# Nanobody recognition of a bacterial response regulator

## The covered surface

The binder covers a patch of the target made from two helical stretches and the loops beside them. One stretch offers acidic and polar side chains next to an alanine and a tryptophan. The other is mostly small and greasy, with valine, alanine and leucine facing the binder. A glycine-rich loop and a short serine-proline segment complete the patch.

The target is a bacterial response regulator with a CheY-like receiver domain and a helix-turn-helix DNA-binding domain; the sequence used may be only one domain of it. The binder is a nanobody, numbered sequentially along the chain shown.

Target sequence: MDAWHLIWHDLQNWLHRKRLFAMDLEAYRALHLVAERQQRSPGEVASQLFEQAAQEQDAQAWTLRCWEHLSPRQKQITAHICRGDSNRQMALQLNISQTTVKSHVEIILRKFGVGNRVALRVLLSPWDLSAYL

Starting binder sequence: QVQLVETGGGLVQPGGSLRLSCTASGFTRRINVMTWYRQAPGKQRELVAVIATGNGRTNYTDSVRGRFTISRDNTKNMVYLQMNSLKPEDTAVYYCNVNGNTSWGQGTQVTVSS

The two are predicted to dock like this:
């Protein structure tokens, strides 16, 4: 691709960074109120809100896939972690050794891409896991 | 390779405020969780605050709850720690971490003294 094609390609990408679409008047009014309160343009606020919602949906889908790859025992252990149970409490309730619990906890943390139990509880905090207790 | 850079530390009087920043780069995988830790001299590194990047939910160790606020910006790879009502016991080196990565940055020193 010669230099002129690269320049035109970059210009077209720049021009296409923004798109127009219609929205309901009530939604537009709500967006305007938020933008005025934040002292920002409606376009900035709208772009931020959509980006945040898309990121949240992607995170939820990924988190659900991680959950689906857990074994039945690991789902139980995850529910106990989210309740705040210690390895000892889990071992007693699940009738397994603390060493076995620790091994499962390490695997669960890796599968969710977190470094500790607190992080896992934050990641899964919207979930009701009581059925697995 | 993951690189973590903490900034914003300094010397402040009790009751003062600081805002720490963390920049993470070199990631090829999704960032799910960002955390702040701290380590005072002679003590173990302790968790301070955590944020899940997708849902924005947070948690804090009890000693900082209500005084510190963890946040992220829309650029994905930056995390902040707003520290208000600072106390001498908050004196420590503060480190950020991403996804429980085993690599650590140099940290940023926070010193609270009169």
């Amino acid at each position: 691709m010669d230099a002129w094609h690269l320049i035109w390609h970059d210009l077209q990408n720049w021009l296409h960074r923004k798109r127009l679409f219609a929205m309901d008047l009530e939604a537009y009014r709500a967006l305007h109120l938020v933008a005025e309160r934040q002292q920002r343009s409606p376009g900035e606020v709208a772009s931020q809100l959509f980006e945040q919602a898309a990121q949240e949906q992607d995170a939820q889908a990924w988190t659900l896939r991680c959950w689906e790859h857990l074994s039945p025992r690991q789902k139980q252990i995850t529910a106990h972690i989210c309740r705040g149970d210690s390895n000892r409490q889990m071992a007693l309730q699940l009738n397994i050794s603390q060493t076995t619990v620790k091994s499962h906890v390490e695997i669960i943390l890796r599968k969710f891409g977190v470094g500790n139990r607190v992080a896992l509880r934050v990641l899964l905090s919207p979930w009701d896991l009581s059925a697995y207790l | 390779q993951v690189q973590l850079v903490e900034t914003g530390g300094g010397l402040v009087q009790p009751g003062g405020s600081l805002r720490l920043s963390c920049t993470a780069s070199g990631f090829t995988r999704r960032i799910n969780v960002m955390t702040w830790y701290r380590q005072a001299p002679g003590k173990q590194r302790e968790l301070v605050a955590v944020i899940a990047t997708g849902n924005g939910r947070t948690n804090y160790t009890d000693s900082v709850r209500g005084r510190f606020t963890i946040s992220r910006d829309n650029t994905k790879n930056m995390v902040y720690l707003q520290m208000n009502s600072l106390k001498p016991e908050d004196t420590a080196v503060y480190y950020c971490n991403v996804n429980g990565n085993t690599s650590w940055g140099q940290g940023t020193q926070v010193t609270v003294s009169s």

Structures and outcomes alike are computed estimates of interface quality, and no experiment stands behind them.

In the starting model, the binder's Arg30 lay against the target's Asp58, Ala59 and Trp62, and Asn32 also met Trp62. Val33 packed on the target's Val114, and Tyr37 hydrogen-bonded to Asn116. Leu47 and Asn59 both rested on Val118, Val50 covered Ala119 and Val122, and Ala52 met Val122. At the edges, Arg57 hydrogen-bonded to Ser125 and packed on Pro126, while Asn74 packed on Gln48 and hydrogen-bonded to Gln52.

## CDR2 and its neighbours in CDR1 and CDR3

The predicted affinity conferred by G54R/R57G/N99L trailed far behind that of the parent sequence, which was kept. Before the change, Gly54 lightly touched the target's Gln55, Glu56 and Ala59, Arg57 held Ser125 and Pro126, and Asn99 brushed the loop from Gly113 to Gly115. The model placed none of the new side chains reliably. Glycine has no side chain with which to replace Arg57's contacts, which may have contributed, but the three substitutions were not separated.

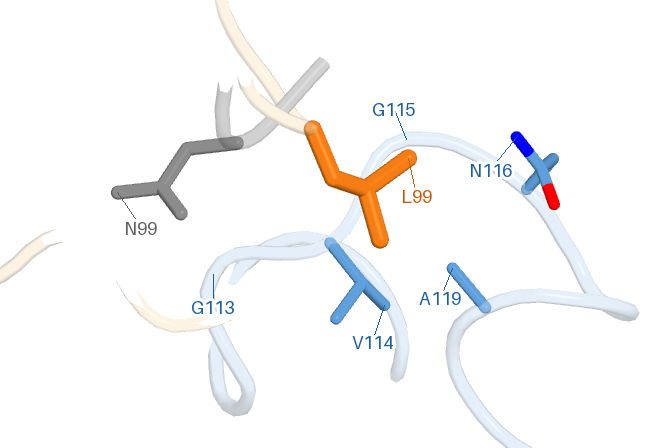
N99L, laid onto the earlier design's pose, with the old side chain in gray, the new one in orange and the target's Gly113, Val114, Gly115, Asn116 and Ala119 in blue. Dashes in these pictures mark polar contacts in a single prediction; the description keeps to bonds found in a majority of the models.

Incorporating V33I/G54A was predicted to reduce affinity, so the parent sequence again stayed in place. Val33 had packed on the target's Val114, and Gly54 had sat lightly against Gln55, Glu56 and Ala59. Both substitutions add nonpolar bulk, and neither new side chain had a dependable position in the model. Crowding is a possible reason, though the pair does not show at which position.

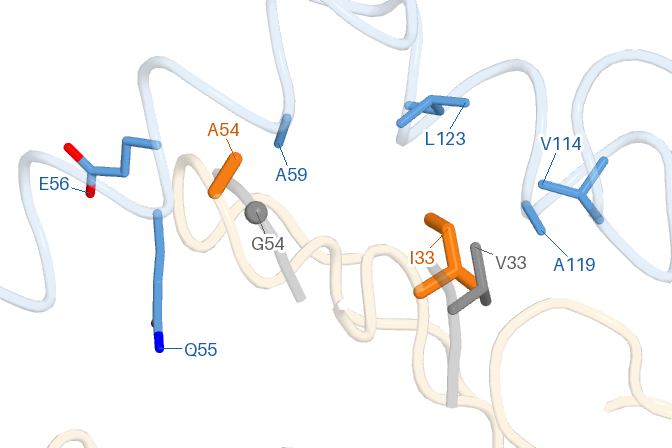
V33I and G54A beside the target's Gln55, Glu56, Ala59, Val114, Ala119 and Leu123.

The A52L/T58W variant of the binder was predicted to engage the target far less strongly than the parent sequence did, and it was dropped. Ala52 had packed on the target's Val122, which Thr58 only grazed. The replacements put two much larger side chains over the same small area, and their modelled contacts could not be trusted. The combined bulk was probably too great, with no way to apportion the loss.

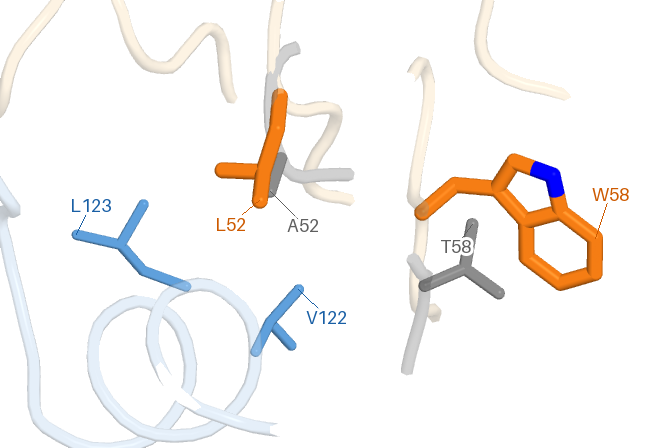
A52L and T58W beside the target's Val122 and Leu123.

With the parent sequence as the baseline, V50Y greatly lowered predicted affinity for the target, and the valine was retained. Val50 had packed on the target's Ala119 and Val122, a snug nonpolar contact. Tyrosine is far larger and carries a polar hydroxyl, and the model found no reliable place for it. As this was a single substitution, the loss belongs to position 50; size is the likeliest cause.

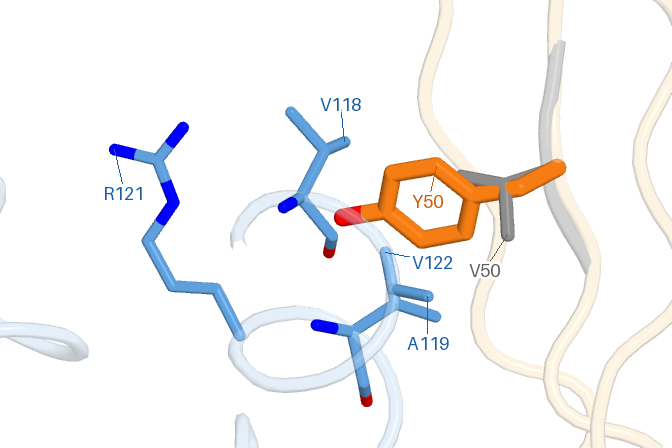
V50Y, laid onto the earlier design's pose, near the target's Val118, Ala119, Arg121 and Val122.

## The valine-rich helix beneath CDR2

Should T58S/N59D be made, recognition of the target was predicted to improve, and this design became the new parent sequence. Ser58 kept the light touch on the target's Val122 that Thr58 had made. Asp59 touched Val118 and Val122 only lightly, where Asn59 had packed on Val118. Elsewhere, the side chain of Asn55 gained a hydrogen bond to the backbone of Val122. That bond may have helped, but the contacts at the two changed positions do not account for the gain.

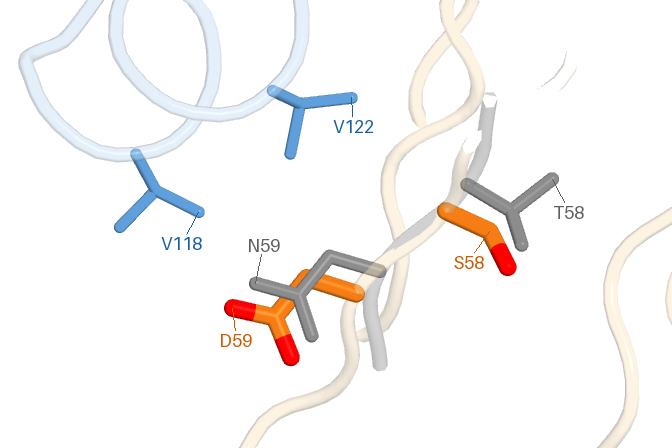
T58S and N59D beside the target's Val118 and Val122.

The D59T/G100R variant's engagement with the target likely faded, by a wide margin in the prediction, and the parent sequence was kept. Asp59 had made light contact with the target's Val118 and Val122, and Gly100 with Val114 and Gly115. Neither replacement could be placed with confidence. Threonine removes the negative charge at 59, while arginine brings a long, charged side chain to a spot that had none. Either could have done the harm.

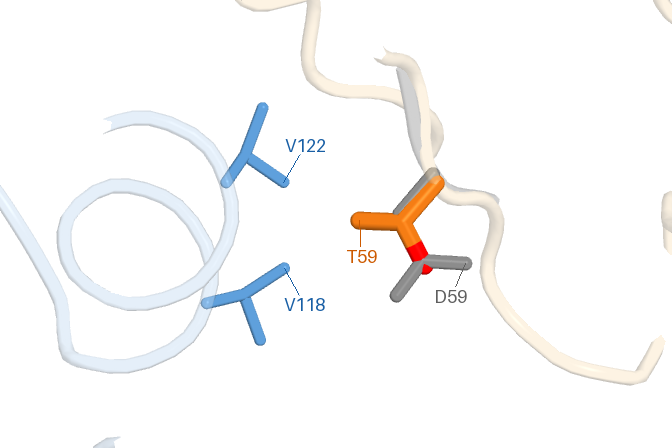
D59T, laid onto the earlier design's pose, near the target's Val118 and Val122.

The predicted affinity conferred by A52I trailed that of the parent sequence, so Ala52 remained. The isoleucine itself reached further than alanine, packing on the target's Leu123 as well as Val122. Arg30's side chain also gained a hydrogen bond to the backbone of Asp58, and Leu47 gained packing on Asn116. Against this, Val50 lost its packing on Val122, and Asn55's side chain lost its hydrogen bonds to the backbone of Val122 and Leu123. A plausible reading is that the larger side chain's gains did not repay those losses in this context.

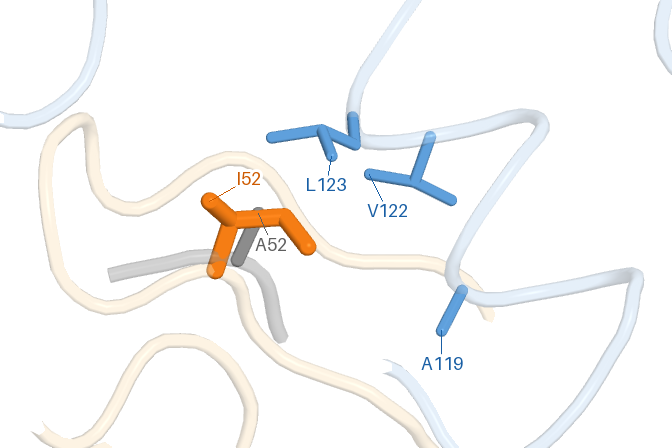
A52I beside the target's Ala119, Val122 and Leu123.

## The acidic helix edge and the asparagine loop

Incorporating G54A/S58N/N101D was predicted to boost affinity, and all three substitutions were carried forward. Ala54 lightly touched the target's Gln55, Glu56 and Ala59, adding Gln55 to what Gly54 had reached. Asn58 kept the slight contact with Val122, and residue 101 had no steady contact before or after. Meanwhile Ala52's packing on Val122 weakened to a light touch, and Asn55 lost its hydrogen bonds to the backbone of Val122 and Leu123. The listed contacts therefore do not explain the improvement, and no single substitution can claim it.

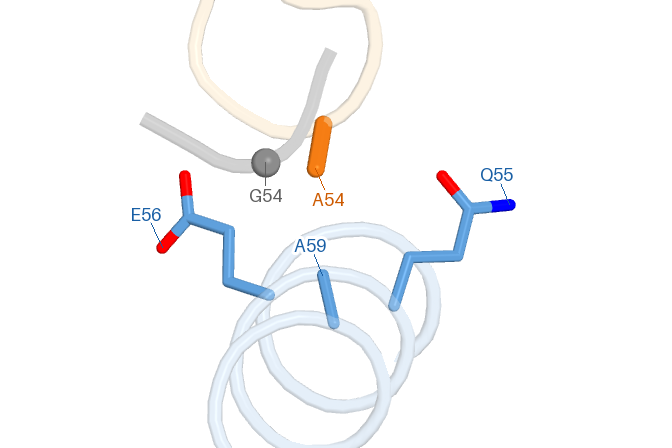
G54A beside the target's Gln55, Glu56 and Ala59.

The T35V variant of the binder was predicted to engage the target about as strongly as the parent sequence did, and Thr35 was kept. Thr35 had only grazed the target's Asn116, and Val35 made no steady contact at all. The lost touch was probably too marginal to matter.

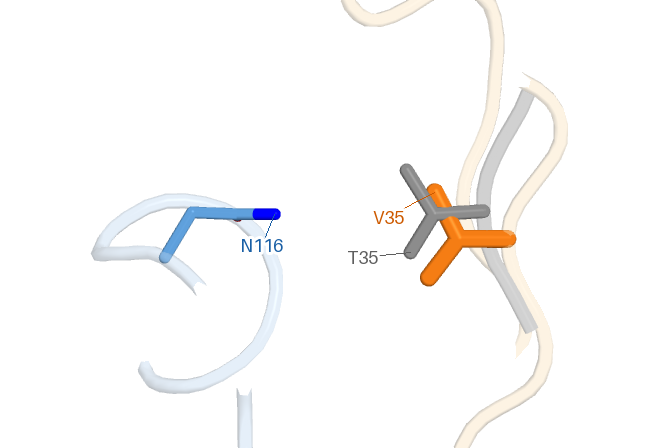
T35V near the target's Asn116.

With the parent sequence as the baseline, V50M/N58H greatly lowered predicted affinity for the target, and neither substitution was adopted. Val50 had again been packing on the target's Ala119 and Val122, with Asn58 lightly touching Val122. Methionine is nonpolar like valine but longer, and histidine is bulkier than asparagine; the model settled neither. Excess size is a reasonable suspicion, with the two effects left entangled.

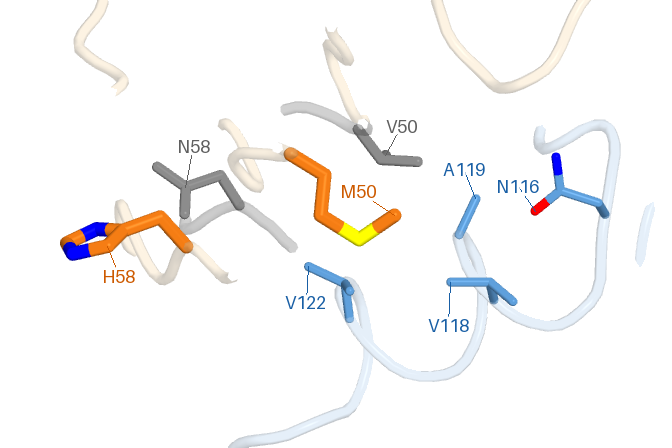
V50M and N58H near the target's Asn116, Val118, Ala119 and Val122.

## Position 52 over Val122 and Leu123

Should A52I be made in this newer parent sequence, recognition of the target was predicted to improve, and the isoleucine was carried forward. Ala52 had been only brushing the target's Val122; Ile52 packed on both Val122 and Leu123, and Leu47 gained packing on Asn116. The same substitution had been unfavorable in the earlier background. There it coincided with the loss of Asn55's hydrogen bonds, which the newer parent sequence no longer had to lose. That difference may explain the reversal.

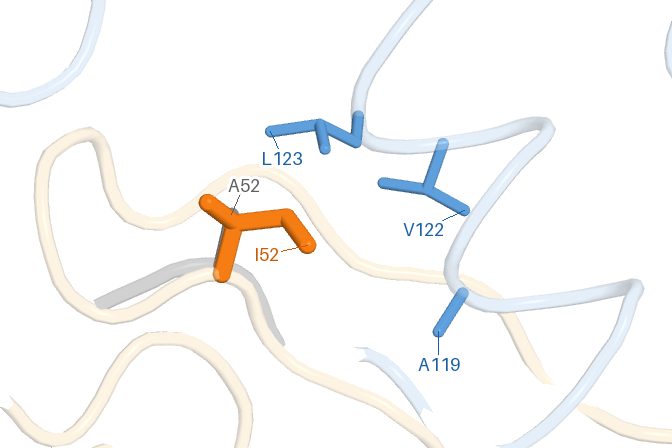
A52I, in the later background, beside the target's Ala119, Val122 and Leu123.

## The outer loops

The R30E/R57S/N99D variant's engagement with the target likely faded, again by a large predicted margin, and the parent sequence stood. Arg30 had lightly touched the target's Asp58, Arg57 had packed on Pro126, and Asn99 had grazed Gly113, Val114 and Gly115. The model gave no trustworthy position for any replacement. Glutamate near Asp58 would set two negative charges close together, a likely penalty, but the other two substitutions may share the blame.

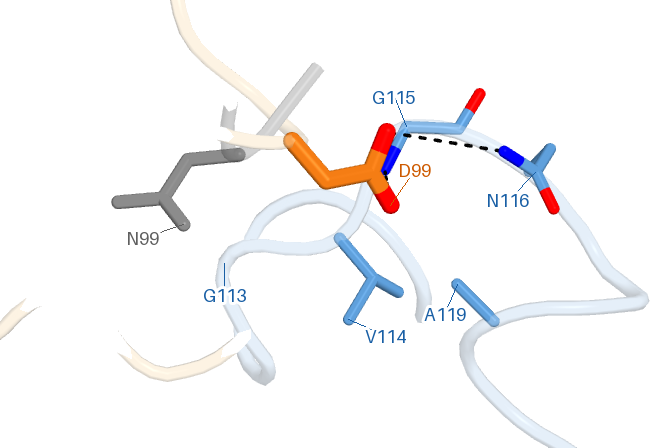
N99D near the target's Gly113, Val114, Gly115, Asn116 and Ala119.

The predicted affinity conferred by R29S about equalled that of the parent sequence, and Arg29 was retained. Neither side chain made steady contact with the target, which fits the flat result. Asn55 did gain packing on the target's Glu56, without a visible benefit.

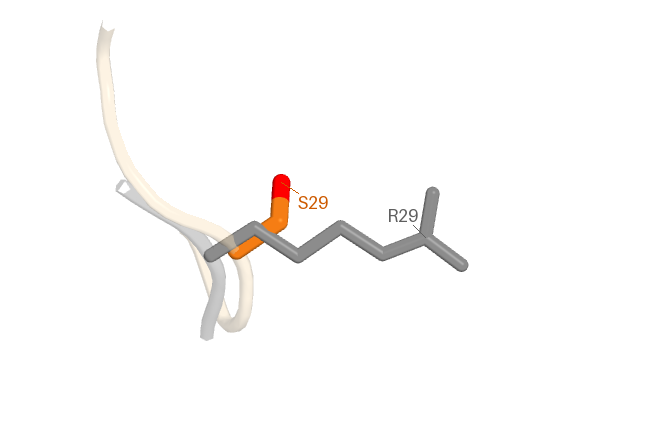
R29S, with no target residue close enough to be drawn.

Incorporating A54S/N55T/G100L was predicted to reduce affinity severely, so the parent sequence was left unchanged. Ala54 had lightly touched the target's Gln55, Glu56 and Ala59, Asn55 had touched Glu56, and Gly100 had met Val114 and Gly115. None of the three new side chains was placed reliably. Leucine adds considerable bulk where glycine had none, a possible cause that the combination cannot confirm.

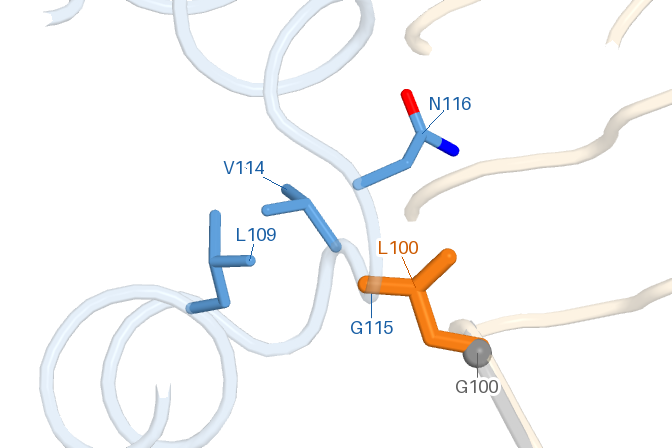
G100L, laid onto the earlier design's pose, near the target's Leu109, Val114, Gly115 and Asn116.

The T53A variant of the binder was predicted to engage the target about as strongly as the parent sequence did, and Thr53 was kept. Neither threonine nor alanine made steady contact with the target, so little change was to be expected.

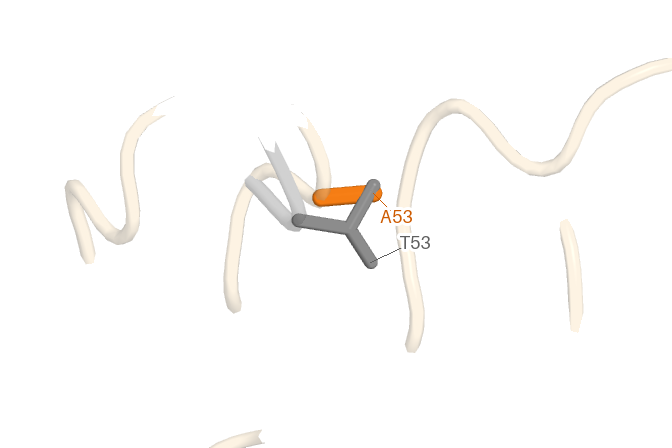
T53A, with no target residue close enough to be drawn.

## The final binder

The best design overall was the one reached with A52I in the later background. It carried A52I/G54A/T58N/N59D/N101D relative to the start, and its predicted affinity was far better, although confidence in the modelled interface was only moderate.

Final binder sequence: QVQLVETGGGLVQPGGSLRLSCTASGFTRRINVMTWYRQAPGKQRELVAVIITANGRNDYTDSVRGRFTISRDNTKNMVYLQMNSLKPEDTAVYYCNVNGDTSWGQGTQVTVSS

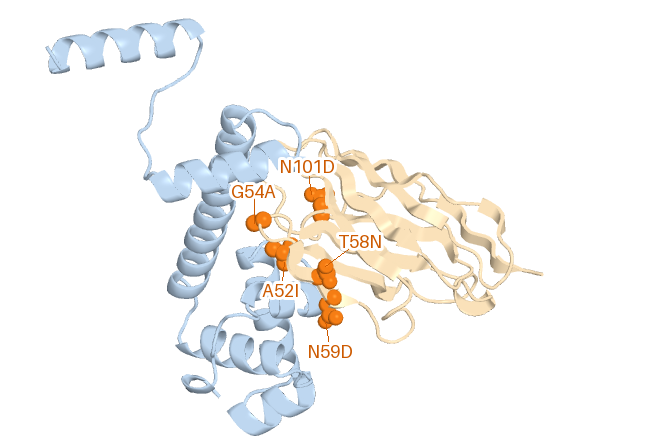
The whole final complex, with the target in pale blue, the binder in pale orange and the side chains that differ from the start as orange spheres.

## What this target wants from a binder

The predictions favor a compact nonpolar core over the target's Val114, Val118, Ala119, Val122 and Leu123. In the final model, Val33, Leu47, Val50 and Ile52 supplied it. Position 50 appears to want valine: tyrosine failed alone, and methionine failed alongside N58H. Isoleucine at 52 was favored only in the later background, so its value depends on its surroundings.

Around that core, Tyr37 kept its hydrogen bond to the target's Asn116, and Arg57 kept its packing on Pro126. Both designs that replaced Arg57 fared far worse, though always with other changes. Aspartate at 59 was present in every favored design after the start, and the one attempt to remove it, made with G100R, did badly. Small residues suited positions 54 and 58 best, with alanine and asparagine in the final binder.

The predictions advise against large side chains at 50 and 58, and against negative charge at 30 near the target's Asp58. They also urge caution in replacing Gly100 or Asn99, since every design that did so lost heavily, though never through that change alone. Positions 29, 35 and 53 tolerated the single substitutions tried, and offered no predicted gain.